The target is a GH32 C-terminal domain-containing protein from Dubiosella, possibly just one domain of it. Its site is made mostly of strands and combines a hydrophobic patch near the start of the chain with charged and polar side chains.

Target sequence: PRKLWFEQDRLYQFPIEEVLSLQKDLYQGTLKANELYDVKTPCFHATFAIDADSFRIDLREDACLQYQDGLLTFSLEDSGYGRDQRHIEIKQIHTIDLFSDTSSLEIFINNGEYALTTRIYDSMKMNSIAIDRSMELQVRTMDHYTIEREEEKGEGNENERCNSAR

Starting minibinder, 70 residues: GSREEFVLYRSFEPYEEDGKLYAKAYARNVETGDLGFFWYEDDDTLVLELDGRALYFDNDFNYVKLERIN

Predicted starting complex, target first:
């Protein structure tokens, strides 16, 4: 679910706090230009902190976010199944939050000022992030089962239902 | 003005009621509990009326524009 709200006739959208509170950090740091970060989970939330007037982010098998001259372009090739590109005119981008699962991407720009949602049909053989410049990146997993199993390995076999809510 | 919040729930299965083709999606006002429903204006355009505004979305629920209703 998404929260919707208005500020001066501009619609904002962002995932509800319950979704965000279930995440566990996997990575935080500066990703070097053209360095590949291999995302080891099918369900993740990546946050890009942007301090540039232009950039290109490559993710999944053939998905791309490219920003130049006040125009953000999201594109898919074969994995888009006939969906080629989407464009947003935006004068400044400071944050992108990307939510990925096996069949979809949801992209929120500037904490919800714009939102892009698309279905993606790739095999997840490549699940990586690369950026054409150095950029601050944070990646979190949303794979609730994996998080619960890792925590339980450290403390023994207790009632999982009681512990997974905390 | 005051900040109004809604929660958007989505399904892509449409239904018809009162001569309109509705998307199986709705928004719920957090404060009042009131519901706003999406309907198809045409094959590629969905409309949601919220608090005196018409919100337009494409067929993937990407927001397109807002118009005030007077």
């Amino acid at each position: 679910p998404r929260k919707l709200w208005f500020e001066q006739d501009r619609l904002y959208q962002f995932p509800i706090e319950e979704v965000l509170s279930l995440q566990k950090d996997l990575y935080q740091g500066t990703l070097k230009a053209n360095e590949l970060y291999d995302v080891k989970t099918p369900c993740f939330h990546a946050t890009f902190a942007i301090d540039a007037d232009s950039f290109r982010i490559d993710l999944r098998e053939d998905a791309c976010l490219q920003y130049q001259d006040g125009l953000l372009t999201f594109s898919l090739e074969d994995s888009g199944y006939g969906r080629d590109q989407r464009h947003i005119e935006i004068k400044q981008i400071h944050t992108i939050d990307l939510f990925s699962d096996t069949s979809s991407l949801e992209i929120f720009i500037n904490n919800g000022e714009y939102a892009l949602t698309t279905r993606i049909y790739d095999s997840m053989k490549m699940n990586s992030i690369a950026i054409d410049r150095s950029m601050e990146l944070q990646v979190r997993t949303m794979d609730h089962y994996t998080i619960e199993r890792e925590e339980e390995k450290g403390e023994g076999n207790e009632n999982e239902r009681c512990n997974s809510a905390r | 003005g005051s900040r109004e919040e809604f929660v958007l729930y989505r399904s892509f299965e449409p239904y018809e009621e009162d001569g309109k083709l509705y998307a199986k999606a709705y928004a719920r006002n957090v404060e009042t509990g009131d519901l706003g429903f999406f309907w198809y204006e045409d094959d590629d355009t969905l409309v949601l009326e919220l608090d005196g505004r018409a919100l337009y979305f494409d067929n993937d629920f990407n927001y397109v524009k807002l118009e005030r209703i007077n």

Every structure and binding effect described here is computed rather than measured. Mutations are always in the binder, and each mutant is built on the best design so far, the incumbent.

The first mutant combines p.Val7Pro, p.Arg10Pro and p.Leu66Met. The starting design has no reliable placement on the target, so the old residues have no assignable contacts. Where these mutations are made, predicted affinity is roughly preserved. The mutant cannot be placed either, and the start remains the incumbent.

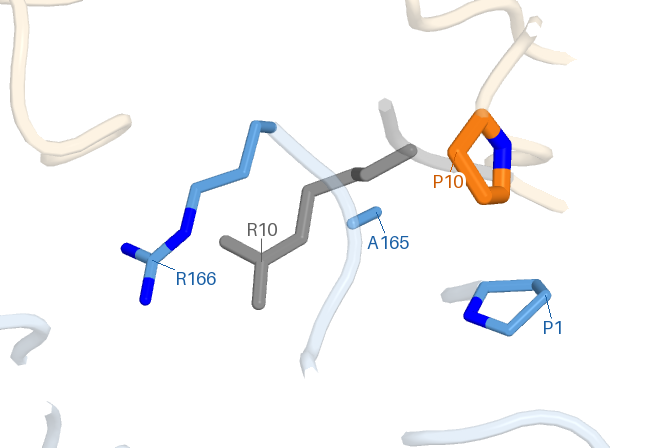
The site of p.Arg10Pro, old binder overlaid on the new pose, with the old side chain gray, the new one orange and target Pro1, Ala165 and Arg166 blue. Dashes in these pictures mark polar contacts in a single prediction; the text goes by what most predictions agree on, which may be fewer bonds.

Next come p.Arg10Gln and p.Ser11Asn in a loop and p.Phe57Tyr in strand 8, again without known prior contacts. With these, the binder is predicted to grip the target better, and all three are carried forward. Binder Gln10 grazes target Glu106, binder Tyr57 grazes target Leu4, Leu11 and Gln13, and binder Asn11 has no lasting partner. Such light contacts do not single out a cause.

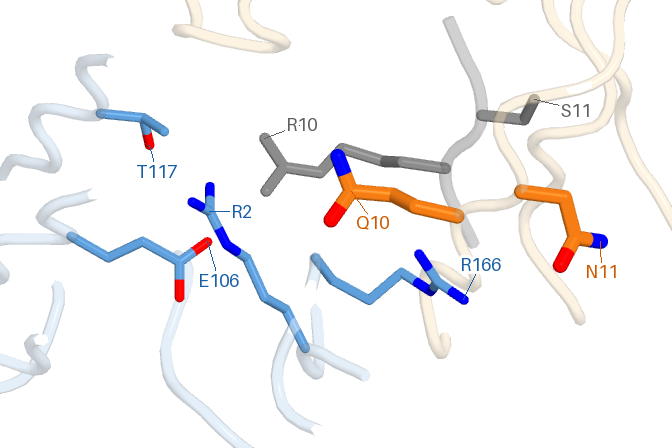
Mutations p.Arg10Gln and p.Ser11Asn with target Arg2, Glu106, Thr117 and Arg166.

Mutations p.Glu5Asn, p.Leu8Gln and p.Tyr57Met replace two lightly touching residues and binder Leu8, which packs against target Leu4 and shares a backbone hydrogen bond with target Arg2. The modelled complex is likely far looser than the incumbent's. No dependable pose remains, perhaps partly because polar glutamine suits the target leucine poorly.

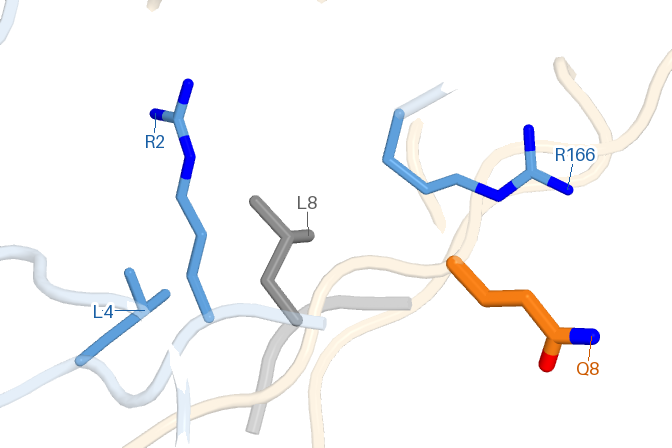
Mutation p.Leu8Gln, overlaid on the incumbent's pose, with target Arg2, Leu4 and Arg166.

Another mutant carries p.Arg3Leu, p.Phe12Tyr and p.Leu50Met. Binder Arg3 rests on target Trp5, binder Phe12 has no steady partner, and binder Leu50 brushes target Leu4 and Phe6. The predicted change in binding is a decrease. Positions 3 and 50 disengage and binder Leu55 leaves target Leu11, losses that probably outweigh the new tyrosine's faint contact with target Thr117 and Arg119.

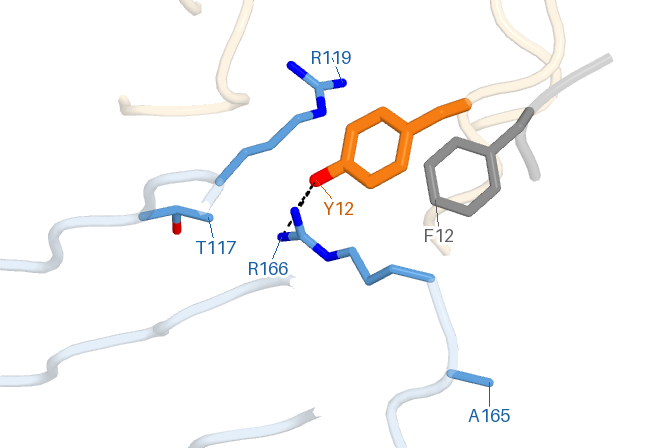
Mutation p.Phe12Tyr with target Thr117, Arg119, Ala165 and Arg166.

The pair p.Phe12Pro and p.Leu55Ile alters that same free loop position and a strand 8 leucine lying against target Phe6 and Leu11. Under these mutations, the interface is expected to become much weaker. The binder loses its defined placement. Proline restricts the backbone and isoleucine branches close to it, but their effects cannot be separated here.

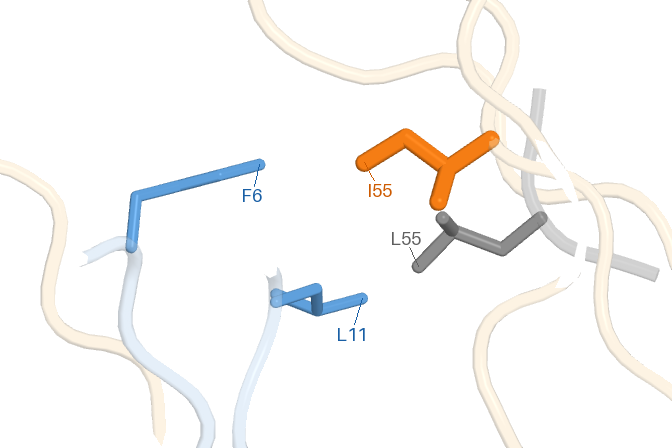
Mutation p.Leu55Ile with target Phe6 and Leu11.

In the mutant with p.Val7Ile, p.Phe12Pro and p.Arg68Lys, the outgoing valine touches target Ile16, the phenylalanine has no partner, and the arginine forms a salt bridge with target Asp9. With these in place, the modelled binder appears to outbind the incumbent, and replaces it. Binder Ile7 reaches target Lys3 as well as Ile16, and binder Lys68 keeps the bridge while packing against the aspartate. Binder Arg3 gains a bridge to target Glu7, though near the like charge of target Lys3. The added packing may help, while binder Pro12 is tolerated without making contact.

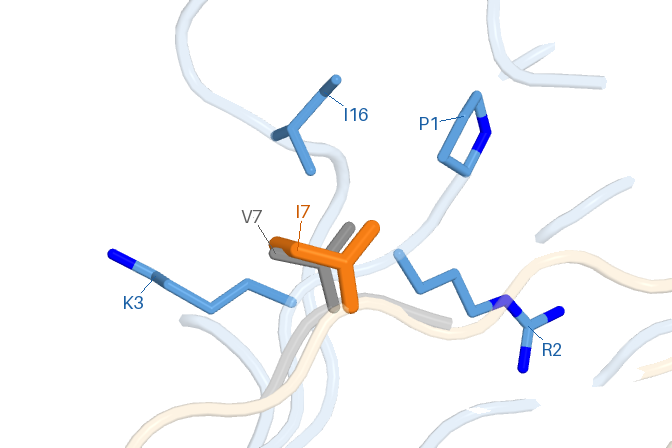
Mutation p.Val7Ile with target Pro1, Arg2, Lys3 and Ile16.

The next set is p.Glu5Asp, p.Leu8Phe and p.Arg53Lys. The glutamate lies against target Lys3, the leucine against target Leu4, and the arginine against target Phe6 while bridging to Asp9. Where these mutations are made, predicted affinity falls steeply. No reliable pose survives although every charge is conserved, suggesting that length or shape matters in at least one place.

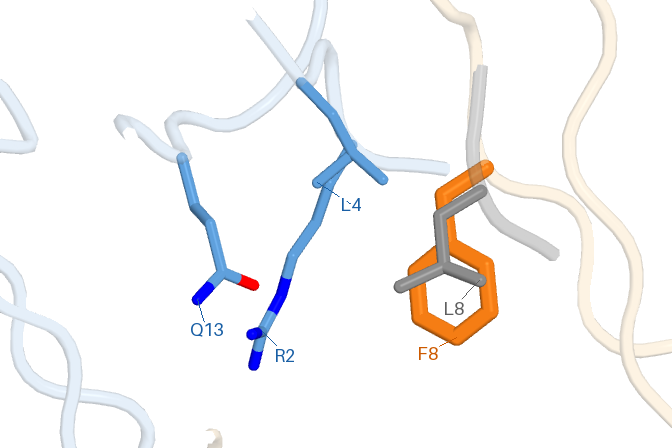
Mutation p.Leu8Phe with target Arg2, Leu4 and Gln13.

Mutations p.Asp34Glu, p.Arg53Tyr and p.Tyr57Phe replace a noncontacting aspartate, that same arginine, and the tyrosine skimming target Leu4, Leu11 and Gln13. With them, the binder is predicted to grip the target worse. Binder Tyr53 meets target Phe6 and hydrogen-bonds to Asp9, and binder Phe57 settles on target Leu11. However, binder Leu50 and Lys68 stop packing against target Phe6 and Asp9 respectively, which may cancel those gains.

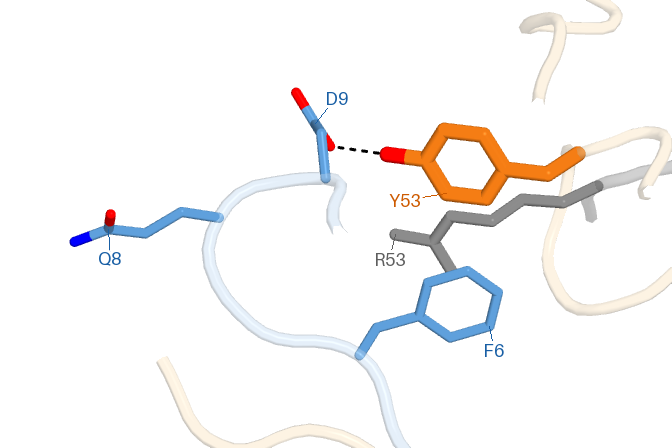
Mutation p.Arg53Tyr with target Phe6, Gln8 and Asp9.

The pair p.Arg53Ile and p.Asp60Gly changes residues that form salt bridges with target Asp9 and Arg119 respectively. The computed complex is likely much looser than the incumbent's. Its geometry is uncertain, plausibly because neither replacement can pair with a charge and glycine makes its loop more flexible.

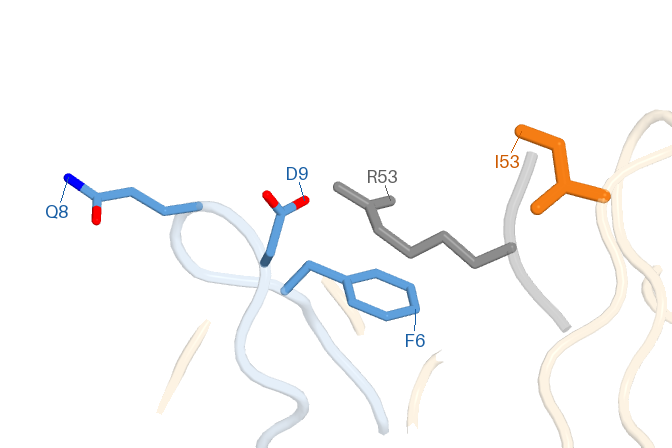
Mutation p.Arg53Ile, overlaid on the incumbent's pose, with target Phe6, Gln8 and Asp9.

Next are p.Gln10Val, p.Leu50Ser and p.Lys68Ala. The glutamine grazes target Arg2, Glu106 and Arg166, the leucine leans on target Phe6, and the lysine pairs with target Asp9. The predicted change in binding is a large decrease. The mutant has no settled position, possibly because serine offers little hydrophobic surface and alanine cannot form a salt bridge.

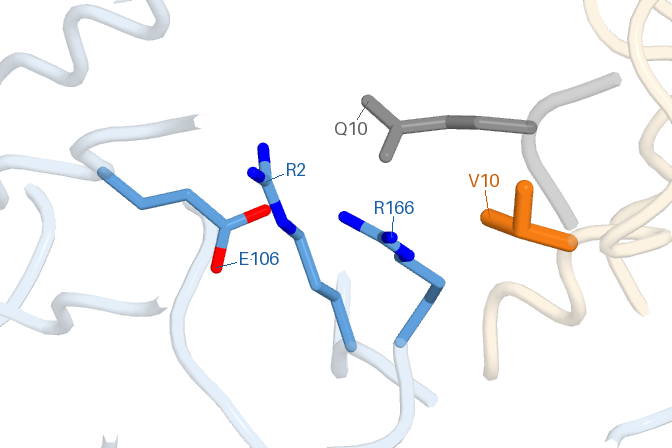
Mutation p.Gln10Val with target Arg2, Glu106 and Arg166.

Mutations p.Leu55Phe and p.Leu66Met exchange two leucines touching target Phe6, the first also touching target Leu11. Under this pair, the interface is expected to become far weaker. No trustworthy pose emerges. Both replacements are hydrophobic, so the trouble may be fit, such as crowding by the larger ring.

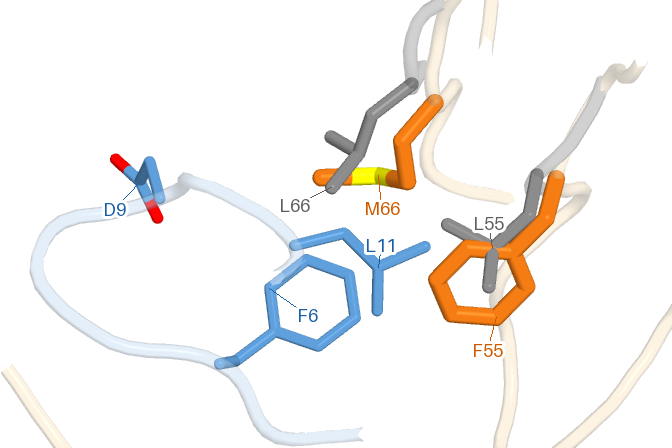
Mutations p.Leu55Phe and p.Leu66Met with target Phe6, Asp9 and Leu11.

Another mutant joins p.Arg53Tyr to p.Tyr63Leu. The old arginine engages target Phe6 and Asp9, and the old loop tyrosine rests on target Leu11. With both in place, the modelled binder appears to outbind the incumbent by a wide margin, and succeeds it. Binder Tyr53 packs against both of the arginine's partners and hydrogen-bonds to the aspartate, while binder Leu63 keeps target Leu11. New hydrogen bonds link binder Tyr57 to target Gln13 and the backbone of binder Phe61 to target Arg2. Since p.Arg53Tyr also occurs in an earlier losing mutant, the gain may depend on the smaller residue at 63 or on retaining the hydroxyl at 57.

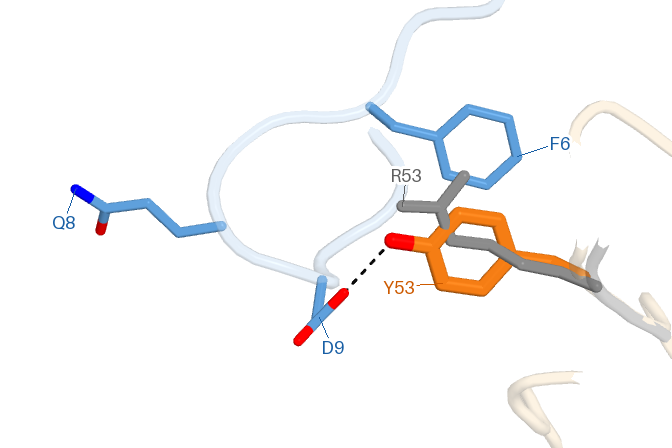
Mutation p.Arg53Tyr with target Phe6, Gln8 and Asp9.

The pair p.Leu55Val and p.Asn62Trp replaces the leucine on target Phe6 and Leu11 and a loop asparagine that hydrogen-bonds to target Arg86 and the Thr117 backbone. Where these mutations are made, predicted affinity drops sharply. The shorter valine reaches only target Phe6, and the tryptophan lies against target Arg86, Ile88 and Leu116 without either hydrogen bond. Its bulk apparently does not repay the losses.

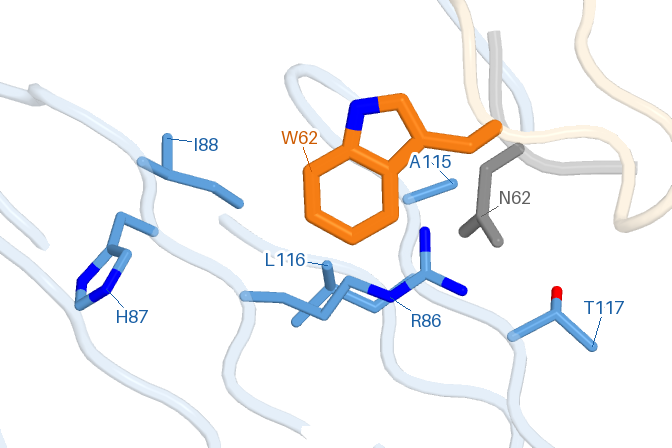
Mutation p.Asn62Trp with target Arg86, Ile88, Leu116 and Thr117.

Mutations p.Ala27Val in strand 4, p.Phe38Leu in a loop and p.Glu67Ile in strand 9 affect residues with no stable target contact. With them, the binder is predicted to grip far worse. Binder Val27 and Leu38 brush target Leu4, the pose shifts, and binder Ile7 and Tyr9 lose their packing on target Lys3, Ile16 and Pro1. The original residues may support the binding face indirectly.

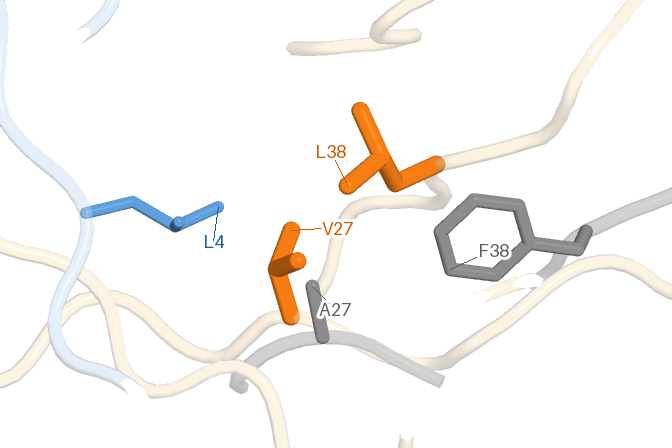
Mutations p.Ala27Val and p.Phe38Leu with target Leu4.

Among the sites of p.Phe38Leu, p.Leu55Ile and p.Ile69Asn, only position 55 contacts the target, at Phe6 and Leu11. The modelled complex is likely about as tight as with the incumbent, which stays. Binder Ile55 keeps both partners and binder Leu66 gains them, perhaps offsetting losses such as that between binder Leu63 and target Leu11. Isoleucine is thus tolerated here, so its earlier showing probably depends on context.

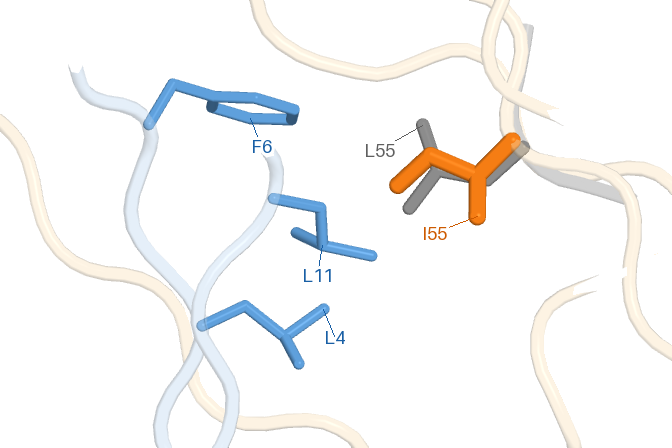
Mutation p.Leu55Ile with target Leu4, Phe6 and Leu11.

Mutations p.Leu8Tyr, p.Leu50Met and p.Leu63Ala replace leucines that meet target Arg2 and Leu4, target Phe6, and target Leu11 respectively. The predicted change in binding is a large decrease. The binder can no longer be placed reliably, perhaps because two hydrophobic contacts are reshaped while a third side chain is cut short.

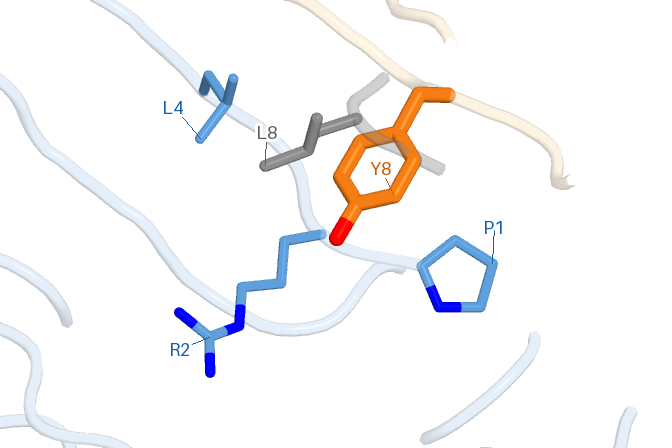
Mutation p.Leu8Tyr with target Pro1, Arg2 and Leu4.

In the mutant with p.Glu5Ser, p.Leu8Glu and p.Phe61Tyr, the outgoing glutamate touches target Lys3, while the leucine and phenylalanine hydrogen-bond through their backbones to target Arg2. Under these mutations, the interface is expected to become much weaker. Binder Ser5 takes over backbone pairing with target Leu4 from binder Phe6, binder Glu8 disengages, and binder Tyr61 only grazes target Arg2. A charge at position 8 may disturb the strand's alignment.

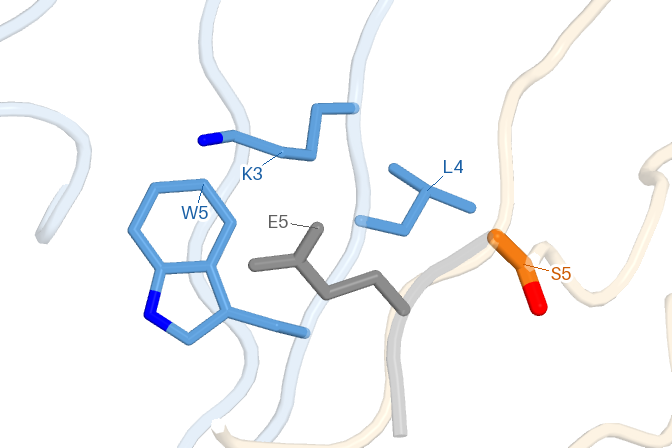
Mutation p.Glu5Ser with target Lys3, Leu4 and Trp5.

The best design overall, predicted to bind far better than the start and with a confidently modelled interface, carries p.Val7Ile, p.Arg10Gln, p.Ser11Asn, p.Phe12Pro, p.Arg53Tyr, p.Phe57Tyr, p.Tyr63Leu and p.Arg68Lys.

Final sequence: GSREEFILYQNPEPYEEDGKLYAKAYARNVETGDLGFFWYEDDDTLVLELDGYALYYDNDFNLVKLEKIN

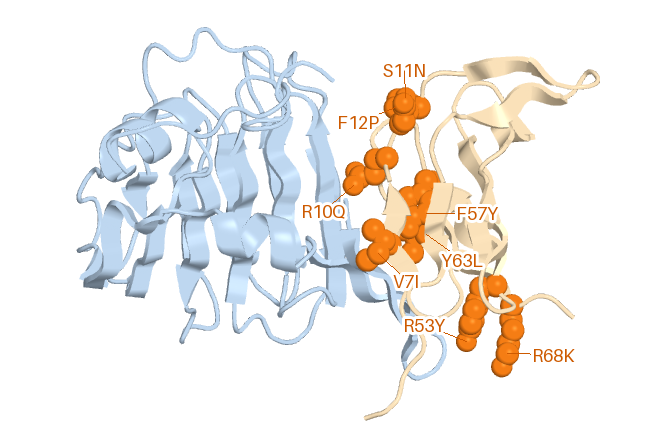
The whole final complex, target pale blue and binder pale orange, with side chains that differ from the start as orange spheres.

The predictions favor a binder whose first strand pairs with the target backbone, binder Phe6 with target Leu4 and binder Leu8 with target Arg2, while binder Ile7 covers target Lys3 and Ile16. They favor leucine-sized side chains at binder positions 50, 55 and 63 over target Phe6 and Leu11. Around that patch they favor matched polar groups: binder Tyr53 and Lys68 for target Asp9, binder Tyr57 for target Gln13, binder Arg3 for target Glu7, and binder Asp60 and Asn62 for target Arg86, Thr117 and Arg119.

Because the mutations come in groups, each individual preference is an inference. On that footing, the predictions argue against replacing binder Leu8 or Leu50, enlarging or shortening residue 55, removing the polar partners at 60, 62 and 68, and assuming that residues without target contacts are free to change.